# Side-chain edits in a minibinder against a bacterial TfoX N-terminal domain-containing protein

The starting design is a helical minibinder of 82 residues that sits mainly against loops of its target, a bacterial TfoX N-terminal domain-containing protein.

Target sequence: MAEPYLERLVTMVGGARPKTSRGVRLQCRHFFSGAALYANGTICASLTPVGFAVKLSQESRAALLRDGRGKPLRYFEGGPIKKEYVLLSAAVLAEPAAVRAFLRESIRYATSGRQTRPTRR

Starting binder sequence: NFEEDAKKQKKELKELFEKHKKEGMPKSEFDAEFSKRMKSFFKKHGMTRKQRIGMIAWVVHENPALLFYLNENGFDFEEVIQ

Predicted starting complex, target first:
Amino acid sequence: MAEPYLERLVTMVGGARPKTSRGVRLQCRHFFSGAALYANGTICASLTPVGFAVKLSQESRAALLRDGRGKPLRYFEGGPIKKEYVLLSAAVLAEPAAVRAFLRESIRYATSGRQTRPTRR
Amino acid sequence: NFEEDAKKQKKELKELFEKHKKEGMPKSEFDAEFSKRMKSFFKKHGMTRKQRIGMIAWVVHENPALLFYLNENGFDFEEVIQ
């Protein structure tokens, strides 16, 4: 179910790695219907049938929502929005340099002390 | 409402997994109960196959330990999502 997504995500992450902080451990793993990237054990991105989603600061997500390059991440119709993430457009996914830039931003955000940690209520 | 029920179901599935880990519930018993709860929820809400797949993804997104457990122990996702 997740086979093509893991290989694709590994390739995408490999392209982003050269400018990633040395102290960050990156792992790509199967995520049921797709693949996910973990930075120091914290999930920060996913590539699934619903698309390419990245965890970003509220400011970055808001800008992407305003300019149409992003939309809310919802895994199924009628289900909850994953507020910490933004689903990036297919146009962004089609541009390797953009993908690398968003992955680097997400990794920085997820490994900084500034992210809002997701807590289930 | 559907969204609130989904959140409740996710919470209860997380609690089931925590009980399994803490109390040593047999794998077959855990798998059967997890499957039963998911199927019951899918039937109650008339979910399409696409929605069922998405809900499982959403549930494990919040619980990587559960995801890794299910993957490493050969859980039959196809049986559940039919």
């Amino acid at each position: 179910m997740a086979e093509p997504y893991l290989e694709r995500l590994v390739t995408m992450v490999g392209g982003a790695r050269p400018k990633t902080s040395r102290g960050v451990r990156l792992q790509c793993r199967h995520f049921f219907s797709g693949a996910a990237l973990y930075a120091n054990g914290t999930i920060c991105a996913s590539l699934t049938p619903v698309g390419f989603a990245v965890k970003l600061s509220q400011e970055s997500r808001a800008a992407l929502l305003r300019d149409g390059r992003g939309k809310p991440l919802r895994y199924f119709e009628g289900g909850p929005i994953k507020k910490e993430y933004v689903l990036l457009s297919a146009a962004v996914l089609a541009e390797p340099a953009a993908v690398r830039a968003f992955l680097r931003e997400s990794i920085r955000y997820a490994t900084s002390g500034r992210q809002t940690r997701p807590t289930r209520r | 409402n559907f969204e609130e029920d989904a959140k409740k179901q996710k919470k209860e599935l997380k609690e089931l997994f925590e009980k399994h880990k803490k109390e040593g519930m047999p794998k077959s018993e855990f798998d059967a109960e997890f499957s039963k709860r998911m199927k019951s929820f899918f039937k109650k809400h008339g979910m399409t196959r696409k929605q069922r797949i998405g809900m499982i993804a959403w549930v494990v997104h919040e619980n990587p330990a559960l995801l890794f457990y299910l993957n490493e122990n050969g859980f039959d996702f196809e049986e559940v999502i039919q």

All structures and effects on binding described here come from computation, and none has been measured.

The binder's helix 3 lies across two aromatic patches on the target. Binder Ile53, Ile56 and Val60 meet the target's Phe31–Phe32 patch, while binder Met55, Ala57 and Trp58 meet its Tyr75–Phe76 patch. Binder His61 bridges the patches and hydrogen-bonds to target Tyr75 and Tyr85, and binder Glu62 forms a salt bridge with target Lys82. Helix 1 rests along the target loop from Phe76 to Pro80, and helices 4 and 5 flank the Phe31–Phe32 side.

## 1. Binder position 53

The edit p.Ile53Met leaves predicted binding essentially unchanged. Methionine lies against target Phe32 as isoleucine does, and binder Glu3 picks up a contact with target Gly79. Either hydrophobic side chain seems able to cover this ring. The starting design remains the best design so far.

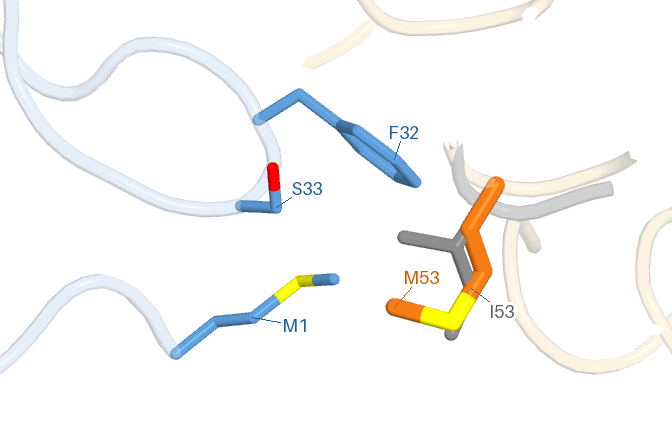
Close-up of p.Ile53Met with target Phe32 and Ser33, showing the old side chain in gray, the new one in orange and target residues in blue. Each close-up shows one of several predicted models, with close polar atoms joined by dashes; the text counts only contacts that most of the models share.

## 2. Binder position 51

With p.Gln51Pro, the design scores about level with the start. The helix 3 glutamine hydrogen-bonds to the backbone of target Glu77, whereas proline only grazes target Phe76. Contacts shift elsewhere too: binder Ile56 and Ala57 lose their packing, and binder His61 loses its bond to target Tyr75 while gaining a backbone hydrogen bond with target Tyr38. The glutamine's bond appears dispensable, but the edit is not kept.

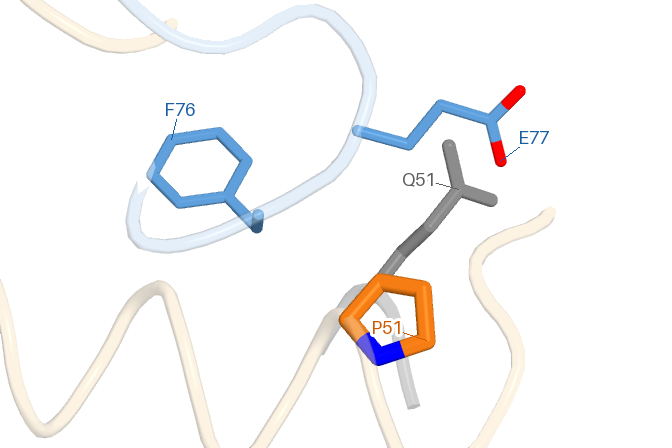
The p.Gln51Pro site beside target Phe76 and Glu77.

## 3. Binder position 60

The p.Val60His variant is a far poorer predicted binder than the start. Valine packs against target Phe31, but with histidine the complex cannot be modelled reliably. A rigid, polar ring may fit badly here, although there are no dependable contacts to confirm this. Valine stays.

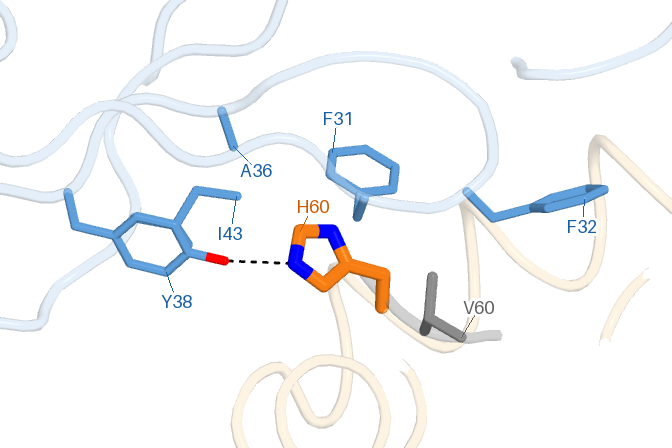
Position of p.Val60His among target Phe31, Phe32, Tyr38 and Ile43.

## 4. Binder position 55

Introducing p.Met55Pro is expected to reduce affinity sharply. Methionine lies on target Phe76, and the proline variant has no trustworthy placement on the target. Proline lacks both methionine's reach and the backbone amide hydrogen that a helix uses, so it probably disturbs helix 3 as well as the contact. The edit is dropped.

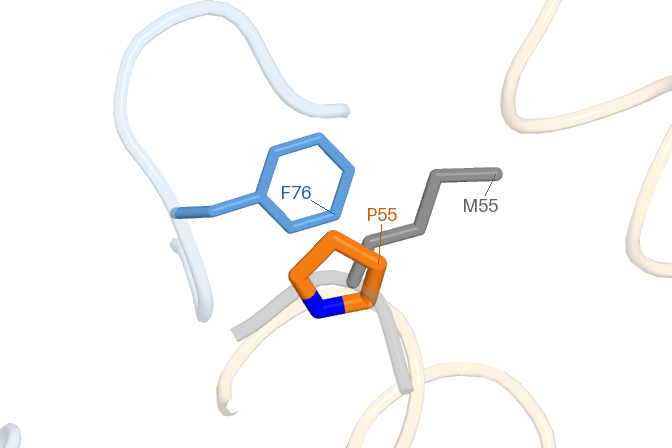
View of p.Met55Pro next to target Phe76.

## 5. Binder position 54

The p.Gly54Ser design scores far below the start. Glycine lightly brushes target Tyr75 and Phe76, and with serine the binding arrangement becomes uncertain. Helix 3 may pass too close to these residues to accept a side chain easily. Glycine is retained.

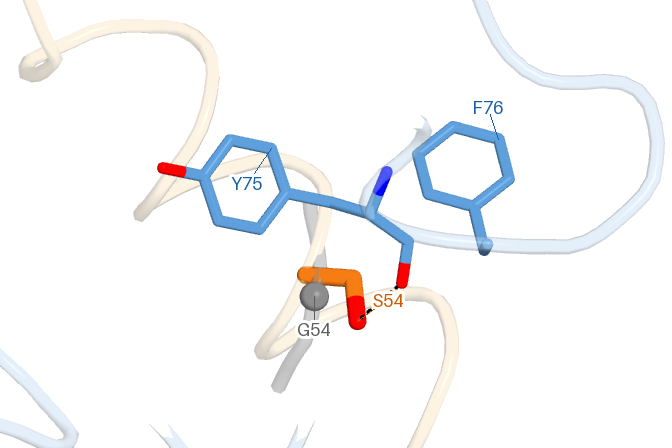
The p.Gly54Ser site with target Tyr75 and Phe76.

## 6. Binder position 77

No appreciable change in affinity is predicted for p.Phe77Ile. Both side chains reach from helix 5 to target Phe32, which suggests that hydrophobic contact suffices here without an aromatic ring. This step leaves the start in place.

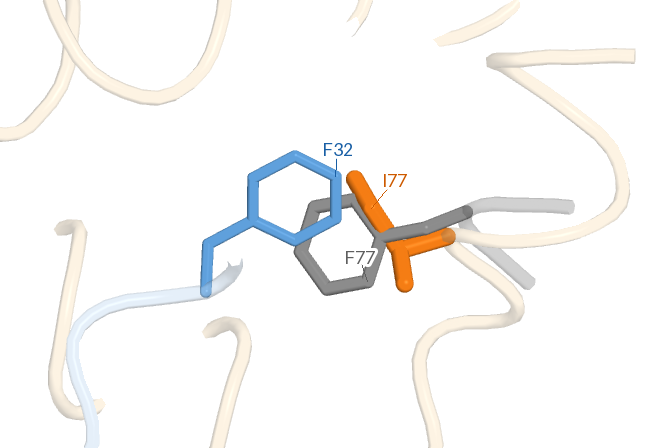
Close-up of p.Phe77Ile against target Phe32.

## 7. Binder position 54

The p.Gly54Asn variant is predicted to bind more weakly than the start. Asparagine packs against target Tyr75 and Phe76 and hydrogen-bonds to the Tyr75 backbone, so it makes more contact than glycine yet fares worse. Adding a side chain plausibly carries a crowding cost, which the new bond may partly repay. That would explain why asparagine does less harm than the smaller serine. Glycine again stays.

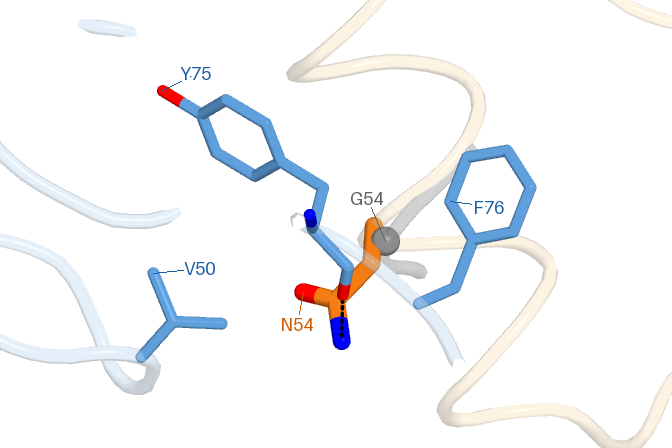
View of p.Gly54Asn with target Val50, Tyr75 and Phe76.

## 8. Binder position 55

The edit p.Met55Phe is expected to enhance affinity. Phenylalanine takes over methionine's contact with target Phe76, and binder Ala6 in helix 1 now meets that ring as well. A flat aromatic side chain probably completes a snugger pocket around Phe76. This variant becomes the best design so far.

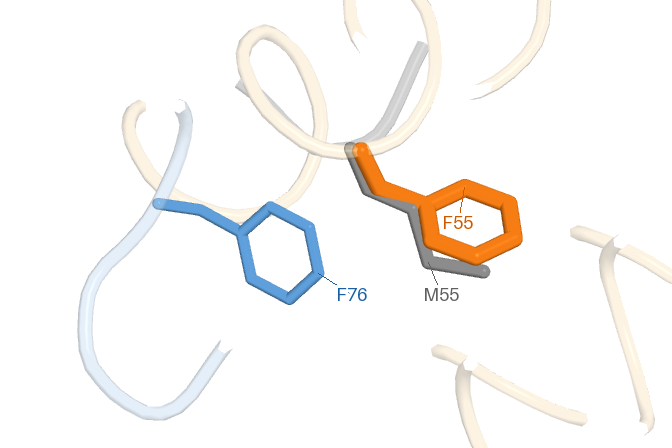
The p.Met55Phe site facing target Phe76.

## 9. Binder position 57

Adding p.Ala57Met gives a design that scores on a par with the best design so far. In the Phe55 background, this helix 3 alanine touches target Phe31 and Tyr75. Methionine keeps Tyr75 but trades Phe31 for target Phe32 and Thr48. The longer side chain finds room without any evident benefit and is not carried forward.

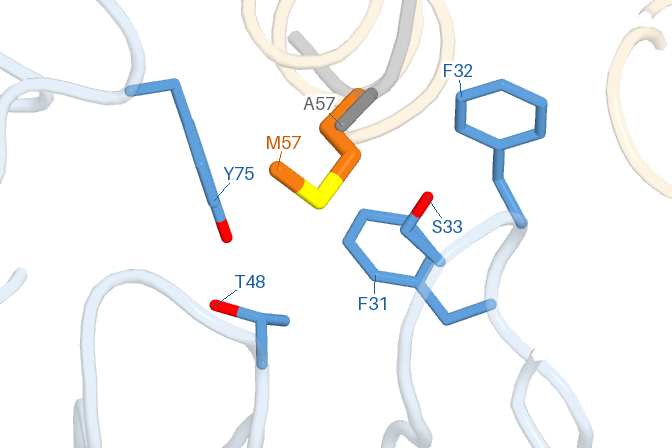
Close-up of p.Ala57Met among target Phe31, Phe32, Thr48 and Tyr75.

## 10. Binder position 68

Predicted affinity holds steady with p.Phe68Asn. On helix 4, phenylalanine packs against target Arg29, whereas asparagine hydrogen-bonds to it. Arginine can engage either an aromatic ring or a polar oxygen, and the two interactions seem comparable here. Phenylalanine remains.

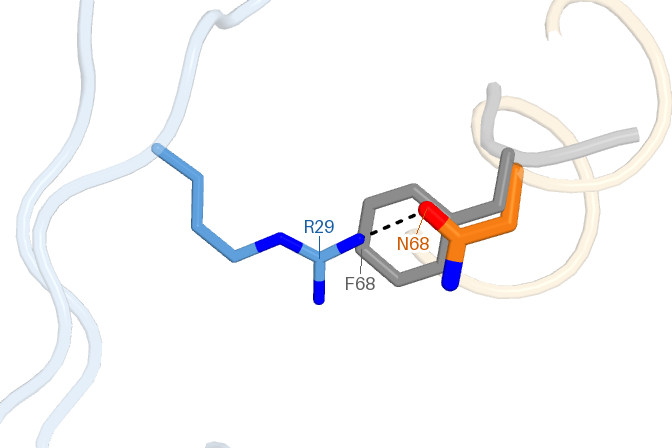
View of p.Phe68Asn beside target Arg29.

## 11. Binder position 3

The p.Glu3Phe variant is predicted to bind much more weakly than the best design so far. Glutamate and phenylalanine both reach from helix 1 to target Gly79 and Pro80, while binder Gln51 loses its contact with target Phe76. These small differences do not explain so large a drop. The lost charge or added bulk may matter, and the edit is discarded.

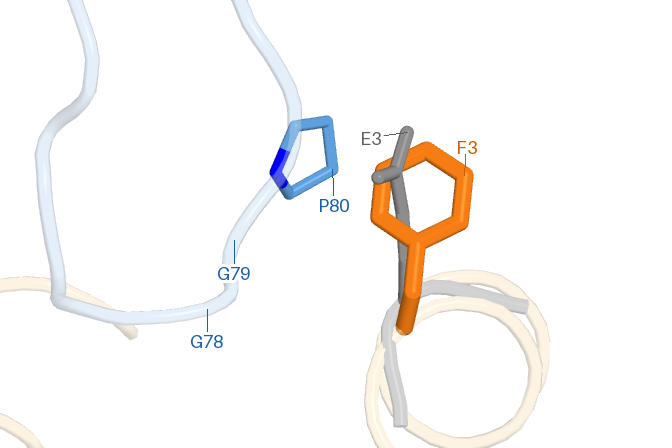
The p.Glu3Phe site along target Gly78, Gly79 and Pro80.

## 12. Binder position 14

With p.Lys14Leu, the design is neither a better nor a poorer predicted binder. Neither side chain at this helix 1 position makes lasting contact with the target, which fits the neutral result. Binder His61 loses its contact with target Phe31 and its bond to target Tyr85, without apparent cost. Lysine is kept.

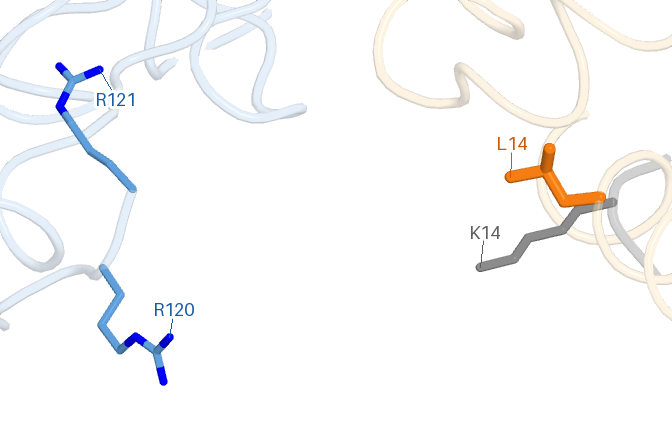
Close-up of p.Lys14Leu with target Arg120 and Arg121.

## 13. Binder position 71

The p.Asn71Glu design scores above the best design so far. The helix 4 asparagine has no consistent partner on the target, and glutamate only skims target His30 and Phe32. Such light contact hardly accounts for the gain, though a negative charge may suit the neighborhood of target Arg29 and His30. The edit is carried forward with Phe55.

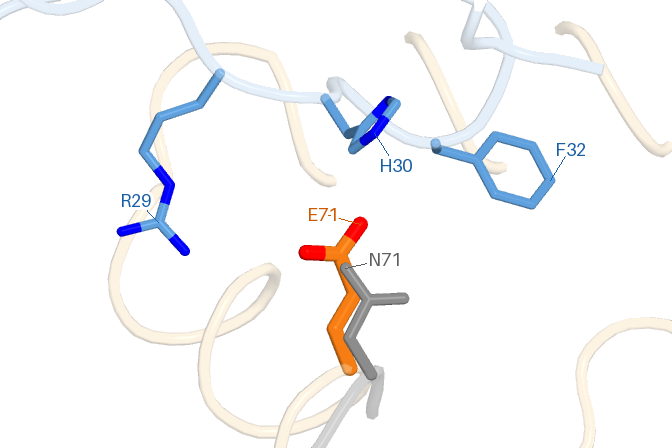
View of p.Asn71Glu near target Arg29, His30 and Phe32.

## 14. Binder position 60

With p.Val60Glu, the design is predicted to bind more tightly. Glutamate preserves valine's packing on target Phe31 and adds a hydrogen bond to the backbone of target Phe32. Binder Glu71 now hydrogen-bonds to target His30, while binder Leu67 leaves Phe31. Glutamate likely suits the site because its methylene groups can lie on the ring while its carboxylate reaches the backbone. The best design so far now carries Phe55, Glu60 and Glu71.

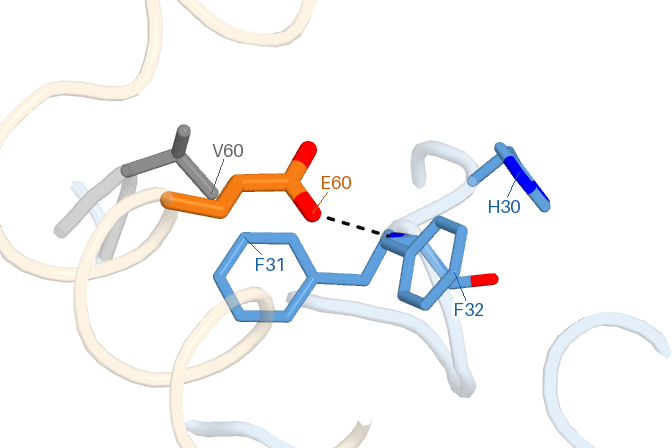
The p.Val60Glu site with target His30, Phe31 and Phe32.

## 15. Binder position 55

A large loss of affinity is expected from p.Phe55Trp. The phenylalanine rests on target Phe76, but the tryptophan variant yields no reliable model of the complex. Aromatic character alone is not enough, and the larger indole may overfill the space. The edit is not adopted.

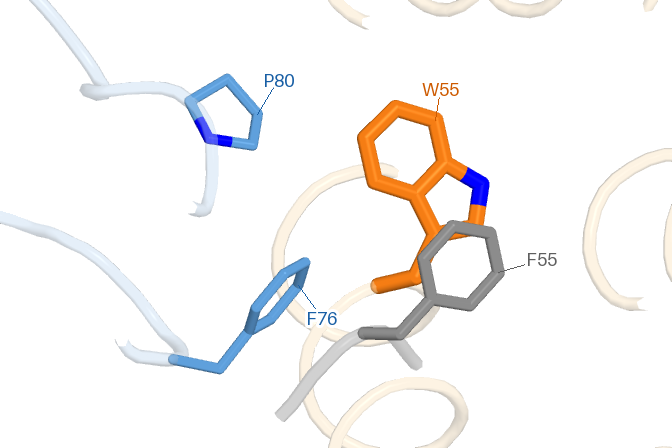
Close-up of p.Phe55Trp with target Phe76 and Pro80.

## 16. Binder position 55

The p.Phe55Leu variant scores far below the best design so far. The modelled contact with target Phe76 gives way to an uncertain binding arrangement. Since methionine is tolerated and phenylalanine favored, the position seems to need reach and a slim or flat shape, which the shorter, branched leucine lacks. Phenylalanine stays.

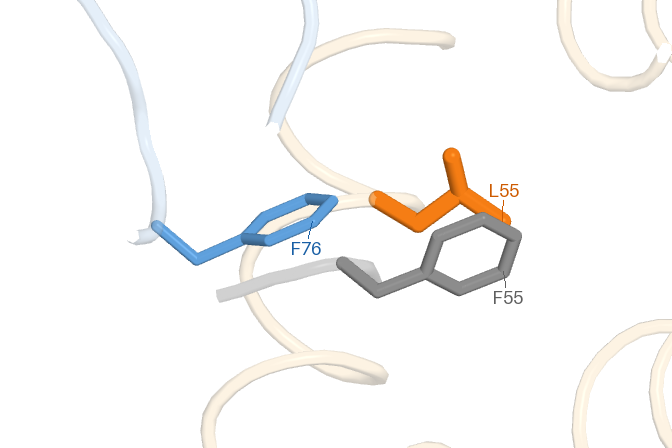
View of p.Phe55Leu opposite target Phe76.

## 17. Binder position 60

The edit p.Glu60Met makes a poorer predicted binder. Methionine only just reaches target Phe31 and cannot reproduce glutamate's bond to the target Phe32 backbone. Binder Glu71 also loses its bond to target His30. Renewed packing of binder Leu67 on target Phe31 and binder Phe68 on target Tyr38 apparently fails to compensate, so glutamate is retained.

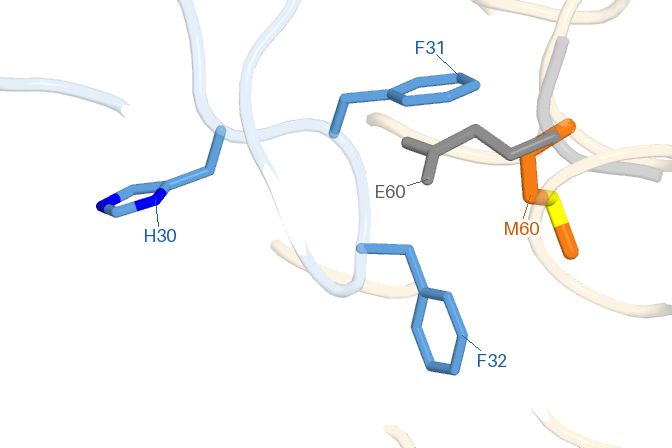
The p.Glu60Met site beside target His30, Phe31 and Phe32.

## 18. Binder position 60

The p.Glu60Tyr design is predicted to bind more weakly than the best design so far. Tyrosine packs against both target Phe31 and Phe32 but gives up the backbone hydrogen bond. Even beside these aromatic rings, a well-placed polar contact seems worth more than extra packing. The edit is set aside.

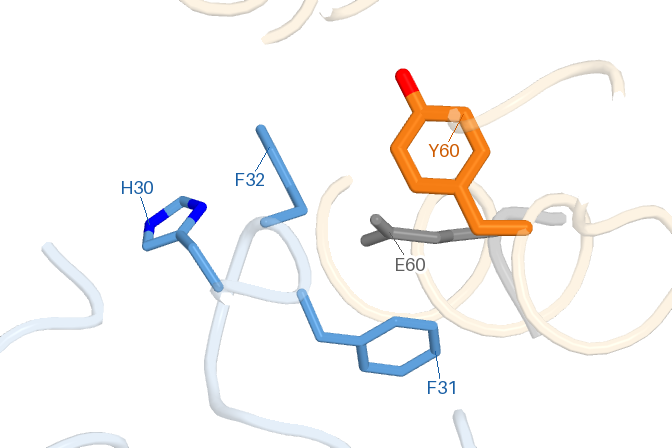
Close-up of p.Glu60Tyr with target His30, Phe31 and Phe32.

## 19. Binder position 60

Making p.Glu60Asp is expected to reduce affinity greatly. Aspartate keeps the charge but is one methylene shorter, and it holds neither the Phe31 packing nor the Phe32 backbone bond on the target. The wider interface also shifts: binder His61 loses its bond to target Tyr85, binder Glu62 stops packing on target Lys82 and gains a salt bridge with target Lys55, and binder Lys10 approaches the like-charged Lys82. Charge appears to help only with enough reach, and glutamate stays.

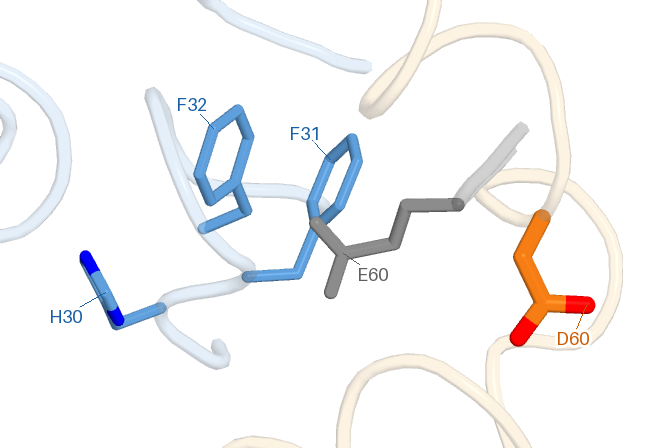
View of p.Glu60Asp with target His30, Phe31 and Phe32.

## The final design

The best design overall is p.Met55Phe/p.Val60Glu/p.Asn71Glu, from step 14. It is a far better predicted binder than the start, and its interface is modelled with confidence.

Final binder sequence: NFEEDAKKQKKELKELFEKHKKEGMPKSEFDAEFSKRMKSFFKKHGMTRKQRIGFIAWVEHENPALLFYLEENGFDFEEVIQ

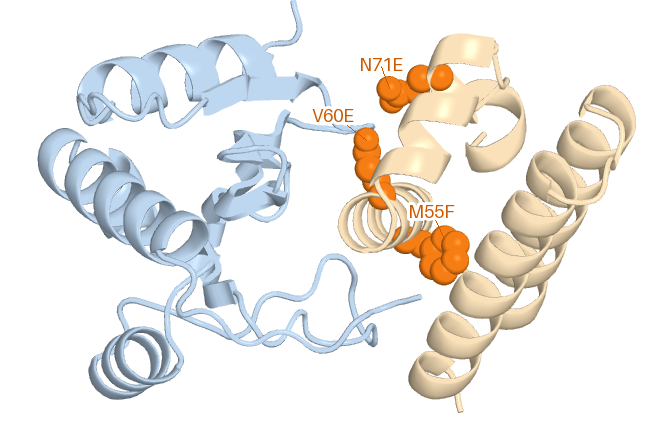
The whole final complex, with the target in pale blue, the binder in pale orange and the side chains that differ from the start as orange spheres.

## What the predictions favor for this target

The predictions favor a helix that spans both aromatic patches, with closely fitted side chains at binder positions 54, 55 and 60. Position 54 does best as glycine beside target Tyr75 and Phe76, and position 55 as phenylalanine against Phe76. Position 60 favors glutamate, which both packs on target Phe31 and reaches the Phe32 backbone. Another glutamate at binder position 71 complements it at target His30.

Binder Trp58, His61 and Glu62 hold central contacts around target Tyr75, Lys82 and Tyr85, though no edit tests them directly. Binder positions 53, 57 and 77 accept the other hydrophobic side chains tried, position 68 can meet target Arg29 by packing or by hydrogen bonding, and the edits at 14 and 51 make little difference.

The predictions argue against serine or asparagine at binder position 54; proline, leucine or tryptophan at 55; histidine, aspartate, methionine or tyrosine at 60; and phenylalanine in place of Glu3. At the sensitive positions, length and shape appear to matter more than added contact or chemical resemblance.